Side-chain substitutions in a minibinder against a bacterial abasic site processing protein

The target is a bacterial abasic site processing protein. The site in question is a mix of loops, helices and strands, where a few nonpolar and aromatic side chains sit among many lysines and arginines. All structures and binding effects here come from computation, so none should be taken as an experimental result.

Target sequence: MCGRYRRTTSEEELARVYHIPIPKQPDLPISYNIAPSQKVLTIRLNPQSRVRSLDALQWGLIPYWAKDPKVGYRTINARAETIDKAPSFREAFAKRRCLIPADGFYEWRKTAKPKLPFAIAMKDGRPFTFAGLWENWKDPESGEWLRTCTIITGEPNELVAQIHPRMPVILPEEHHAAWLEETDDGNLKELLIPYPADQMRMWEISPRVNTPKNDDPSLWEPFHSEATQTKTDALELLRE

Starting minibinder, 80 residues: SRQEDLEALFDIIDNGRDLPIEEYAARLAEAFAPLGLEAIYAEDQDGEGLFAVENARGKVIETFMPDATSEDVRDTVEEQ

Folding the sequences together gives this model.
């Protein structure tokens, strides 16, 4: 499960980078530790105006036909390999695609005991976008509308493959127009490939990231068990 | 008391994670209930699990993976 990331670039800057003419902004705070079920920024094509917008959507896609919103706990990710056929995703893949801006994501090497968290980001520190899907679900009980999204996952590149068998699909900007604007194209699935590893970096970080309420810039500080343990031990000795 | 209910919950989280997932989910649901919270377990297409914790109004207050520890969830649960 690709279930943790950060978005620390402001809505104003994302709008400039991704050419989004925004009269409104969701005012969603930046976060260093975004988890499932939270509201997240998305870039969508407005279906009526055909103009890009920033919107806040709940992470965990609820298919439009669902009667129980709890299905959203199963839909944090959508597999690229079956996205055009899976009942939860196939209609959104055809009609309701989005981009999910991020500054990095987290994965755990679970073969270690305890599991080891890693941060993954672009070498140059620039923001990027996950490929995503969205839905507008009407709660059959309350009648209220809820907009939700999922992050598309695929095979990892050679960097992420060192620690995890899945990776979020990152779409380069040259594919954004096709992804957001095509109305029906069997070629869109071909865009869902691993992002080039040589443009990315990965490093071990503190297990503080494991706790979603830890949401501060220090989460990205490089962490080596021995180096950080040695620093912690030195600080404890100075207090004695 | 609430303090005793919290301690029992955190004991299950830290010591019950190795149980079969159906049994662990049932024990978590029982441990969250005295706190007025509902723990819901779901798996994705890859068989990877997620717990979502809802309050009495059906609002999600926390999510965590089955291998999470009490440290991962403590502050959020105690704030309820």
């Amino acid at each position: 499960m690709c279930g943790r990331y950060r978005r620390t670039t402001s809505e104003e800057e994302l709008a400039r980078v991704y050419h989004i003419p925004i009269p409104k902004q969701p005012d969603l705070p930046i976060s260093y530790n975004i988890a499932p079920s939270q509201k997240v920024l998305t870039i969508r094509l407005n279906p009526q105006s055909r103009v890009r917008s920033l919107d806040a959507l709940q992470w965990g896609l609820i298919p439009y036909w669902a009667k129980d919103p709890k299905v959203g706990y199963r839909t944090i990710n959508a597999r690229a390999e079956t996205i055009d056929k899976a009942p939860s995703f196939r209609e959104a893949f055809a009609k309701r695609r989005c981009l999910i801006p991020a500054d990095g994501f987290y994965e755990w090497r679970k073969t270690a005991k305890p599991k080891l968290p890693f941060a993954i980001a672009m070498k140059d520190g620039r923001p990027f976008t996950f490929a995503g899907l969205w839905e507008n679900w009407k709660d059959p009980e309350s009648g209220e509308w809820l907009r939700t999204c999922t992050i598309i996952t695929g095979e990892p590149n050679e960097l992420v493959a060192q620690i995890h068998p899945r990776m979020p699909v990152i779409l380069p900007e040259e594919h954004h127009a096709a992804w957001l604007e095509e109305t029906d194209d069997g070629n869109l699935k071909e865009l869902l490939i691993p992002y080039p590893a040589d443009q990315m970096r990965m490093w071990e970080i503190s297990p503080r990231v494991n706790t979603p309420k830890n949401d501060d810039p220090s989460l990205w500080e490089p962490f080596h068990s021995e180096a950080t343990q040695t620093k912690t031990d030195a600080l404890e000795l100075l207090r004695e | 008391s609430r303090q005793e209910d919290l301690e029992a919950l955190f004991d299950i989280i830290d010591n019950g994670r190795d149980l079969p997932i159906e049994e662990y989910a049932a024990r978590l649901a029982e441990a969250f209930a005295p706190l007025g919270l509902e723990a819901i377990y779901a798996e994705d297409q890859d068989g990877e699990g997620l717990f979502a914790v809802e309050n009495a109004r059906g609002k999600v207050i926390e999510t965590f993976m089955p291998d999470a520890t009490s440290e991962d969830v403590r502050d959020t649960v105690e704030e309820q």

In the starting model, the binder's first two strands lie against target Met1, Pro36, Tyr73 and Ile76, while its acidic residues pair with target Lys70, Arg79, Lys115 and Lys213. Each mutant is made from the running best, initially the starting design, and compared with it.

Asp46→Trp changes a binder loop residue that rests against target Arg79 and forms a salt bridge with it. After this substitution, the binder is predicted to bind about as before, and the running best stays. Trp46 still lies against Arg79, and binder Glu48 takes over the salt bridge. Binder Asp67 also pairs with target Lys110, while binder Gln45 leaves Arg79. These shifts may roughly offset the lost charge.

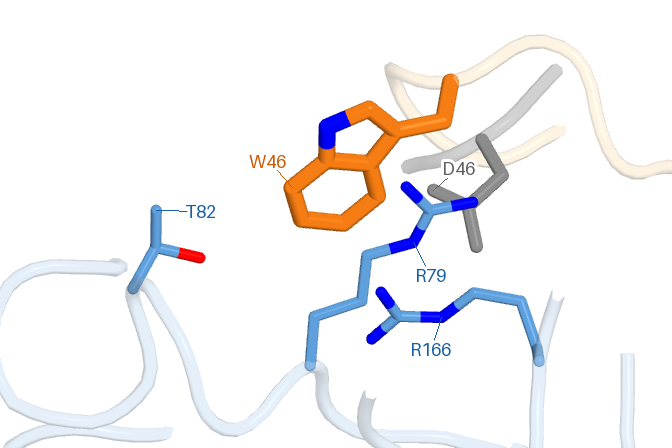
Asp46→Trp near target Arg79, Thr82 and Arg166, with the old side chain in gray, the new one in orange and target residues in blue. These views use one predicted model apiece and draw its polar contacts as dashes; a bond that most other predictions lack is treated as absent in the text.

Leu50→Ala shortens a side chain on the binder's second strand that nestles against target Met1, Pro36 and Ile76. For the binder in complex with the target, this is predicted to be a strongly affinity-reducing change, so leucine stays. The mutant cannot be placed reliably on the target. Leucine probably supplies a nonpolar anchor that a methyl group cannot replace.

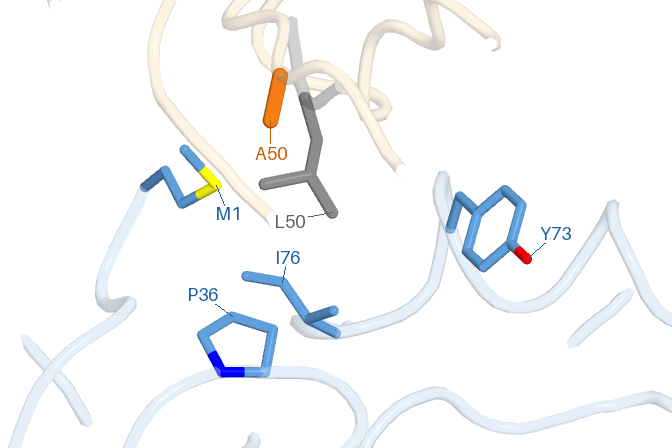
Leu50→Ala with target Met1, Pro36, Tyr73 and Ile76.

Glu54→Lys reverses a charge on the same strand, where glutamate forms a salt bridge with target Lys70 and a hydrogen bond to target Tyr73. It is expected to weaken binding and is not kept. Both interactions disappear, leaving Lys54 only grazing Tyr73. Repulsion from Lys70 plausibly adds to the cost.

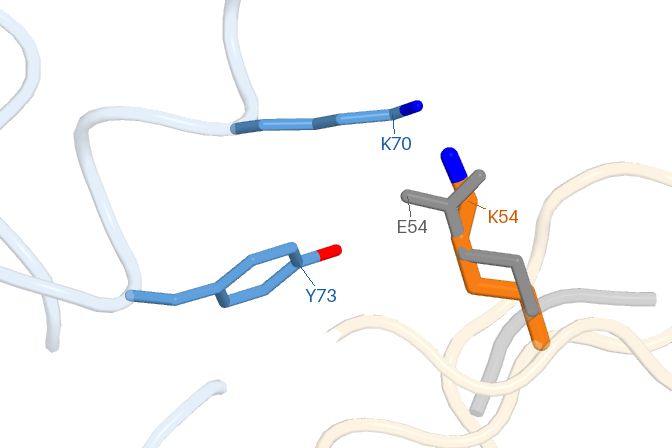
Glu54→Lys beside target Lys70 and Tyr73.

Glu48→Arg, also on the second strand, replaces a residue that lies against target Met1 and hydrogen bonds to its backbone. For the binder carrying it, the modelled association is disfavored relative to the running best, so glutamate remains. Arg48 still touches Met1 but loses the hydrogen bond, presumably because its side chain cannot accept one as a carboxylate does.

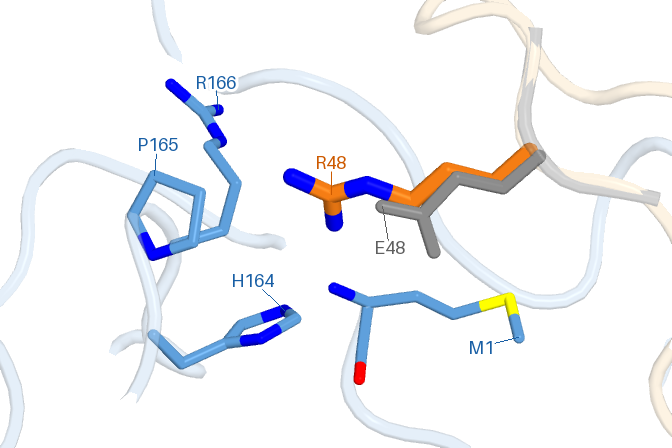
Glu48→Arg with target Met1, His164, Pro165 and Arg166.

Glu43→Asp shortens an acid on the binder's first strand that only brushes target Arg74. Judged against the running best, it confers diminished predicted binding and is dropped. Asp43 makes similarly faint contact with Arg74. Elsewhere, binder Met65 meets target Trp108 and binder Leu50 loses target Ile76, but the contacts offer no clear explanation.

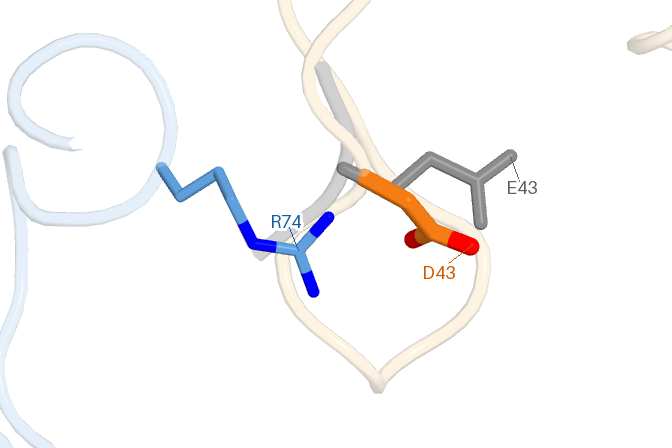
Glu43→Asp near target Arg74.

Glu71→Tyr sits in the binder's third helix, in marginal contact with target Thr211. After this substitution, the binder is expected to bind much as before, and the change is not carried forward. Tyr71 also just skims Thr211, and binder Met65 gains contact with target Met1. The position seems too peripheral for this swap to matter.

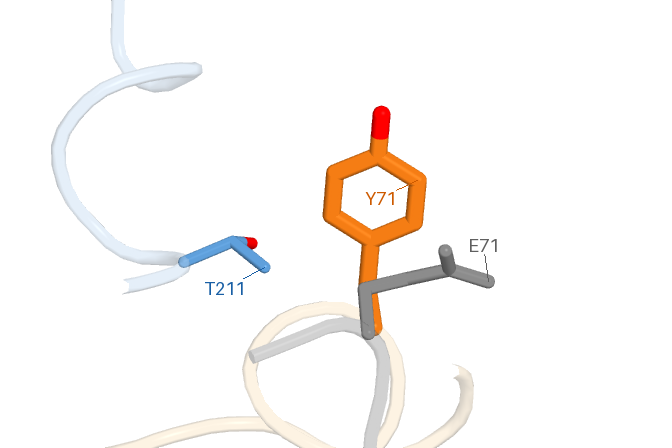
Glu71→Tyr near target Thr211.

Ala42→Arg puts a long, charged side chain on the first strand, where alanine sits against target Tyr73 and Arg74. In the complex, this variant is computed to reduce affinity greatly, so alanine stays. No dependable binding arrangement emerges. Crowding and a like charge next to Arg74 are both plausible causes.

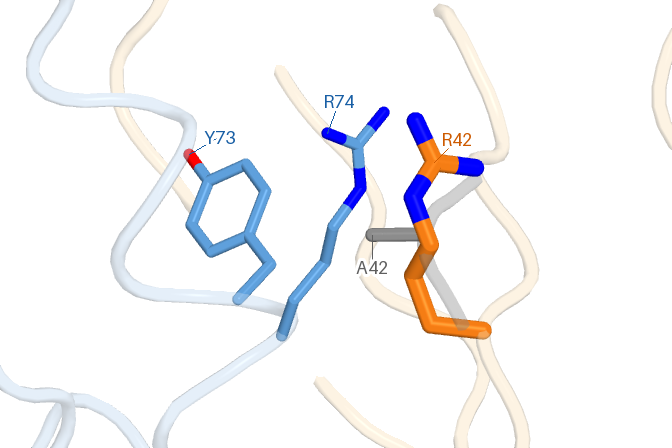
Ala42→Arg with target Tyr73 and Arg74.

Thr63→Pro alters the binder's third strand, where threonine lightly touches target Ala35, Pro36, Ser37 and Pro212. The substitution is expected to weaken binding and is set aside. Pro63 settles against Pro36, and other contacts appear, including a backbone hydrogen bond between binder Asp72 and target Thr211. These gains do not explain the result.

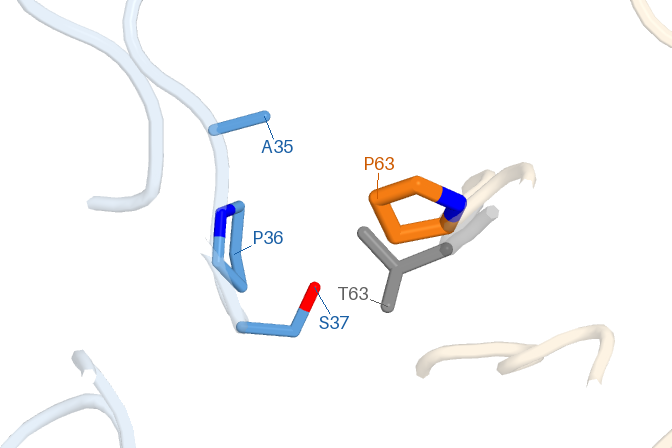
Thr63→Pro beside target Ala35, Pro36 and Ser37.

Val60→Gln changes a binder loop residue that leans on target Ser37 and Tyr73. For the binder carrying it, association is predicted to be less favorable than for the running best, which keeps its valine. Gln60 retains both contacts and adds a hydrogen bond to Ser37. That bond may not repay the cost of stripping water from a flexible polar side chain.

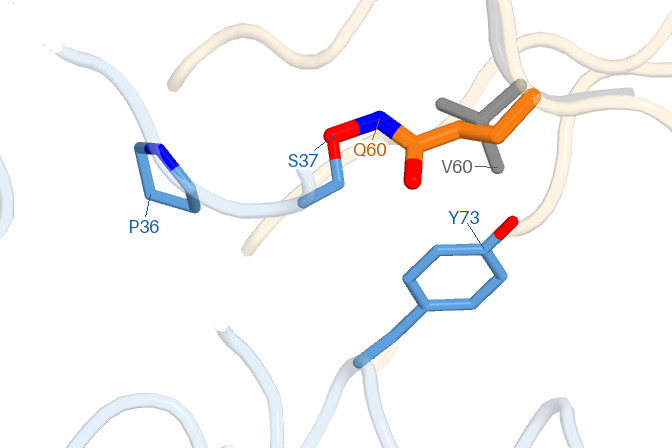
Val60→Gln with target Pro36, Ser37 and Tyr73.

Glu43→Trp places a large aromatic group at the first-strand position that just reaches target Arg74. Judged against the running best, it is predicted to confer greatly diminished binding and is discarded. The model finds no trustworthy placement for this mutant. Since aspartate also fares worse, glutamate may have a role here that its sparse contacts do not reveal.

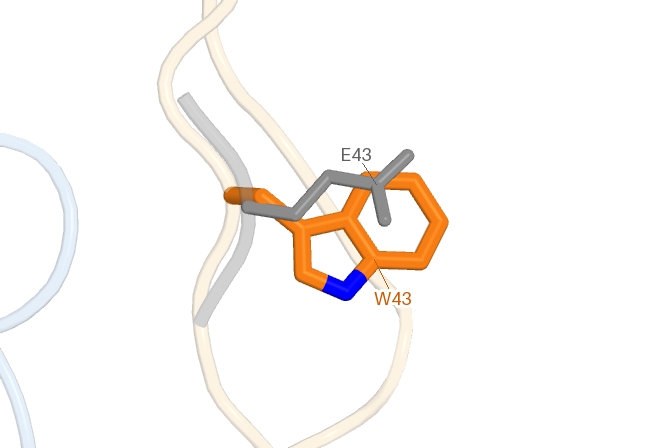
Glu43→Trp on the binder, with no target residue close enough to be drawn.

Ala52→Phe enlarges a second-strand residue that touches target Tyr73. After this substitution, the binder is predicted to bind tighter, and the mutant becomes the running best. Phe52 keeps Tyr73 and extends to target Pro36 and Ile76, suggesting that the ring fills nonpolar space that alanine leaves empty. Binder Asp46, Glu54 and Met65 also come to rest against target Arg166, Tyr73 and Trp108, respectively, while binder Ala42 loses target Arg74 and binder Leu50 loses Ile76.

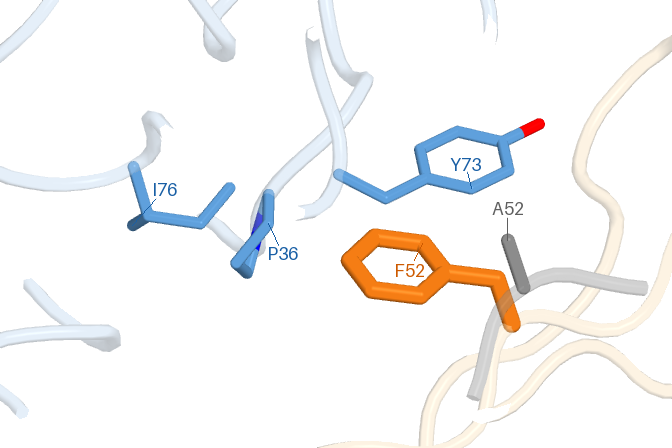
Ala52→Phe with target Pro36, Tyr73 and Ile76.

Phe52→Val exchanges the ring spanning target Pro36, Tyr73 and Ile76 for a smaller, branched side chain. For the complex, this is a predicted affinity-reducing change, so phenylalanine is retained. Val52 reaches only Tyr73, as alanine does, and a new salt bridge from binder Glu38 to target Lys70 apparently cannot compensate. The position seems to need reach as well as nonpolar character.

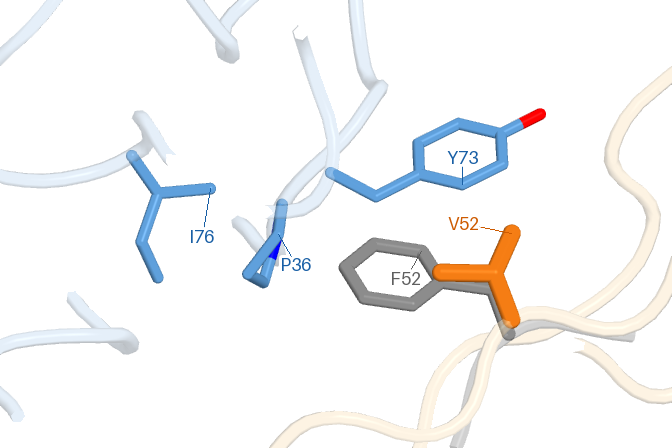
Phe52→Val with target Pro36, Tyr73 and Ile76.

Ile40→Val trims a first-strand residue lying against target Lys70 and Tyr73. It is expected to leave binding about as is, and the running best is unchanged. Val40 holds Tyr73 but loses Lys70. Binder Phe52 gains target Ser37, while binder Asp46 loses its salt bridge to target Arg166. Covering Tyr73 may be the main job at position 40, and either side chain can do it.

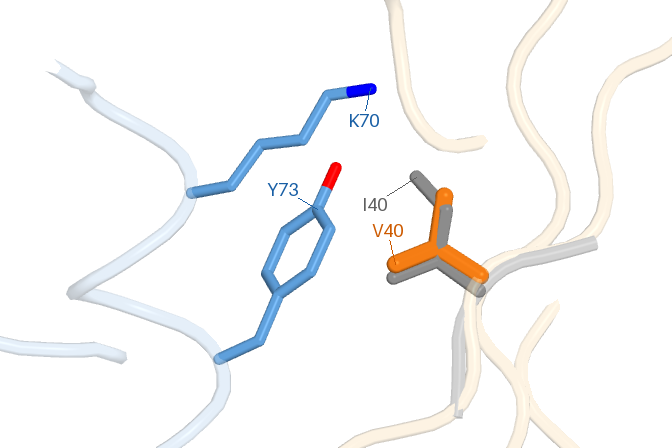
Ile40→Val beside target Lys70 and Tyr73.

Thr63→Pro is now made in the Phe52 background, where the threonine grazes target Ala35, Pro36 and Pro212. For the binder carrying it, the computed association is on par with the running best, and threonine stays. Pro63 makes the same faint contacts, and binder Glu62 meets target Pro212. The contrast with the earlier proline mutant suggests that the effect depends on the surrounding interface.

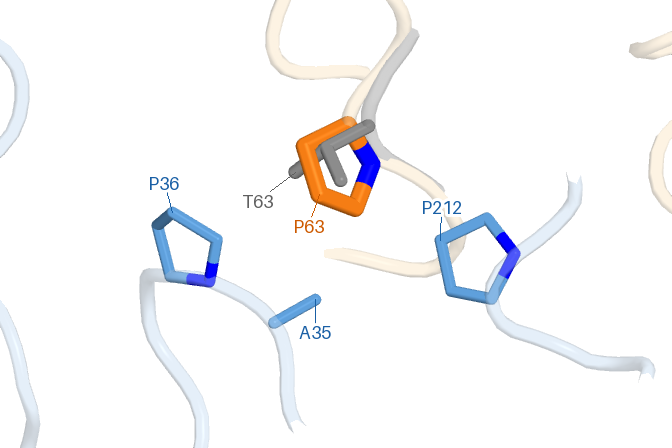
Thr63→Pro near target Ala35, Pro36 and Pro212.

Gly16→Phe adds a ring to a binder loop position that has no consistent contact with the target. Judged against the running best, it confers improved predicted binding and is carried forward alongside Phe52. Phe16 makes no lasting target contact either, so the interface does not account for the gain. An effect on the binder's own fold is possible, but that is conjecture.

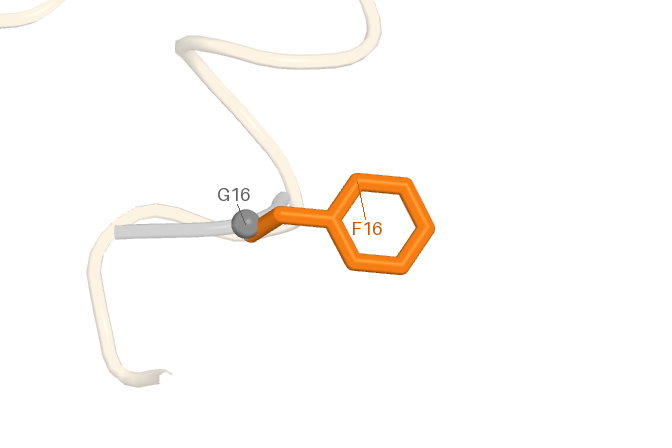
Gly16→Phe on the binder, with no target residue near enough to be shown.

Phe52→His puts a smaller, more polar ring where phenylalanine contacts target Pro36, Tyr73 and Ile76. After this substitution, the binder is expected to bind more loosely, so Phe52 remains. His52 keeps only Tyr73. Together with alanine and valine, this suggests that spanning the patch takes a large nonpolar side chain, and that aromaticity alone is not enough.

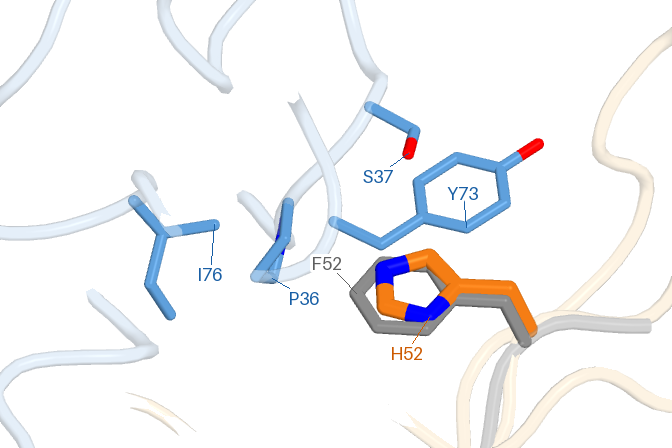
Phe52→His with target Pro36, Ser37, Tyr73 and Ile76.

The best design overall is Gly16→Phe/Ala52→Phe. It is predicted to bind far better than the starting design, and its interface is modelled with confidence.

Final sequence: SRQEDLEALFDIIDNFRDLPIEEYAARLAEAFAPLGLEAIYAEDQDGEGLFFVENARGKVIETFMPDATSEDVRDTVEEQ

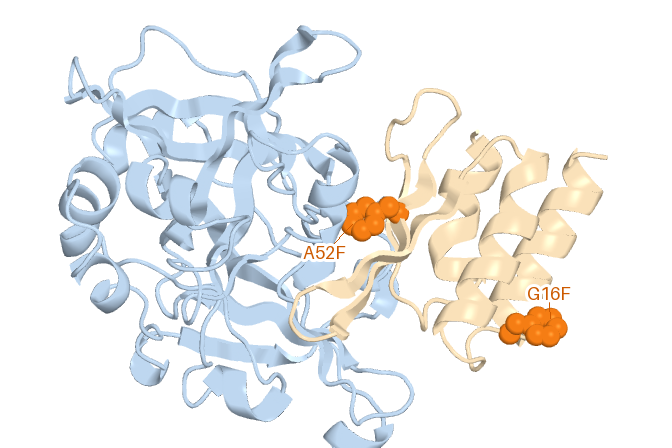
The final complex, with the target in pale blue, the binder in pale orange and the side chains from Gly16→Phe/Ala52→Phe as orange spheres.

For this target, the predictions favor a binder whose strands cover the patch formed by target Met1, Pro36, Tyr73 and Ile76. On the binder, that means leucine at 50 and a large nonpolar ring at 52, supported by a small residue at 42, valine at 60 and isoleucine or valine at 40. Around that core they favor acids: binder Glu54 for target Lys70 and Tyr73, and binder Glu48 for the target Met1 backbone and, in the final model, Lys110. Binder Asp46 pairs with target Arg79 and Arg166, although tryptophan is tolerated there in the starting design. Binder Asp67 and Glu79 pair with target Lys115 and Lys213, but their importance is untested.

The predictions also prefer binder Glu43 and Phe16, for reasons the contacts leave open. They argue against shrinking positions 50 or 52, putting histidine at 52 or glutamine at 60, and bringing positive charge to 42, 48 or 54 against this already basic site. Proline at 63 is neutral at best.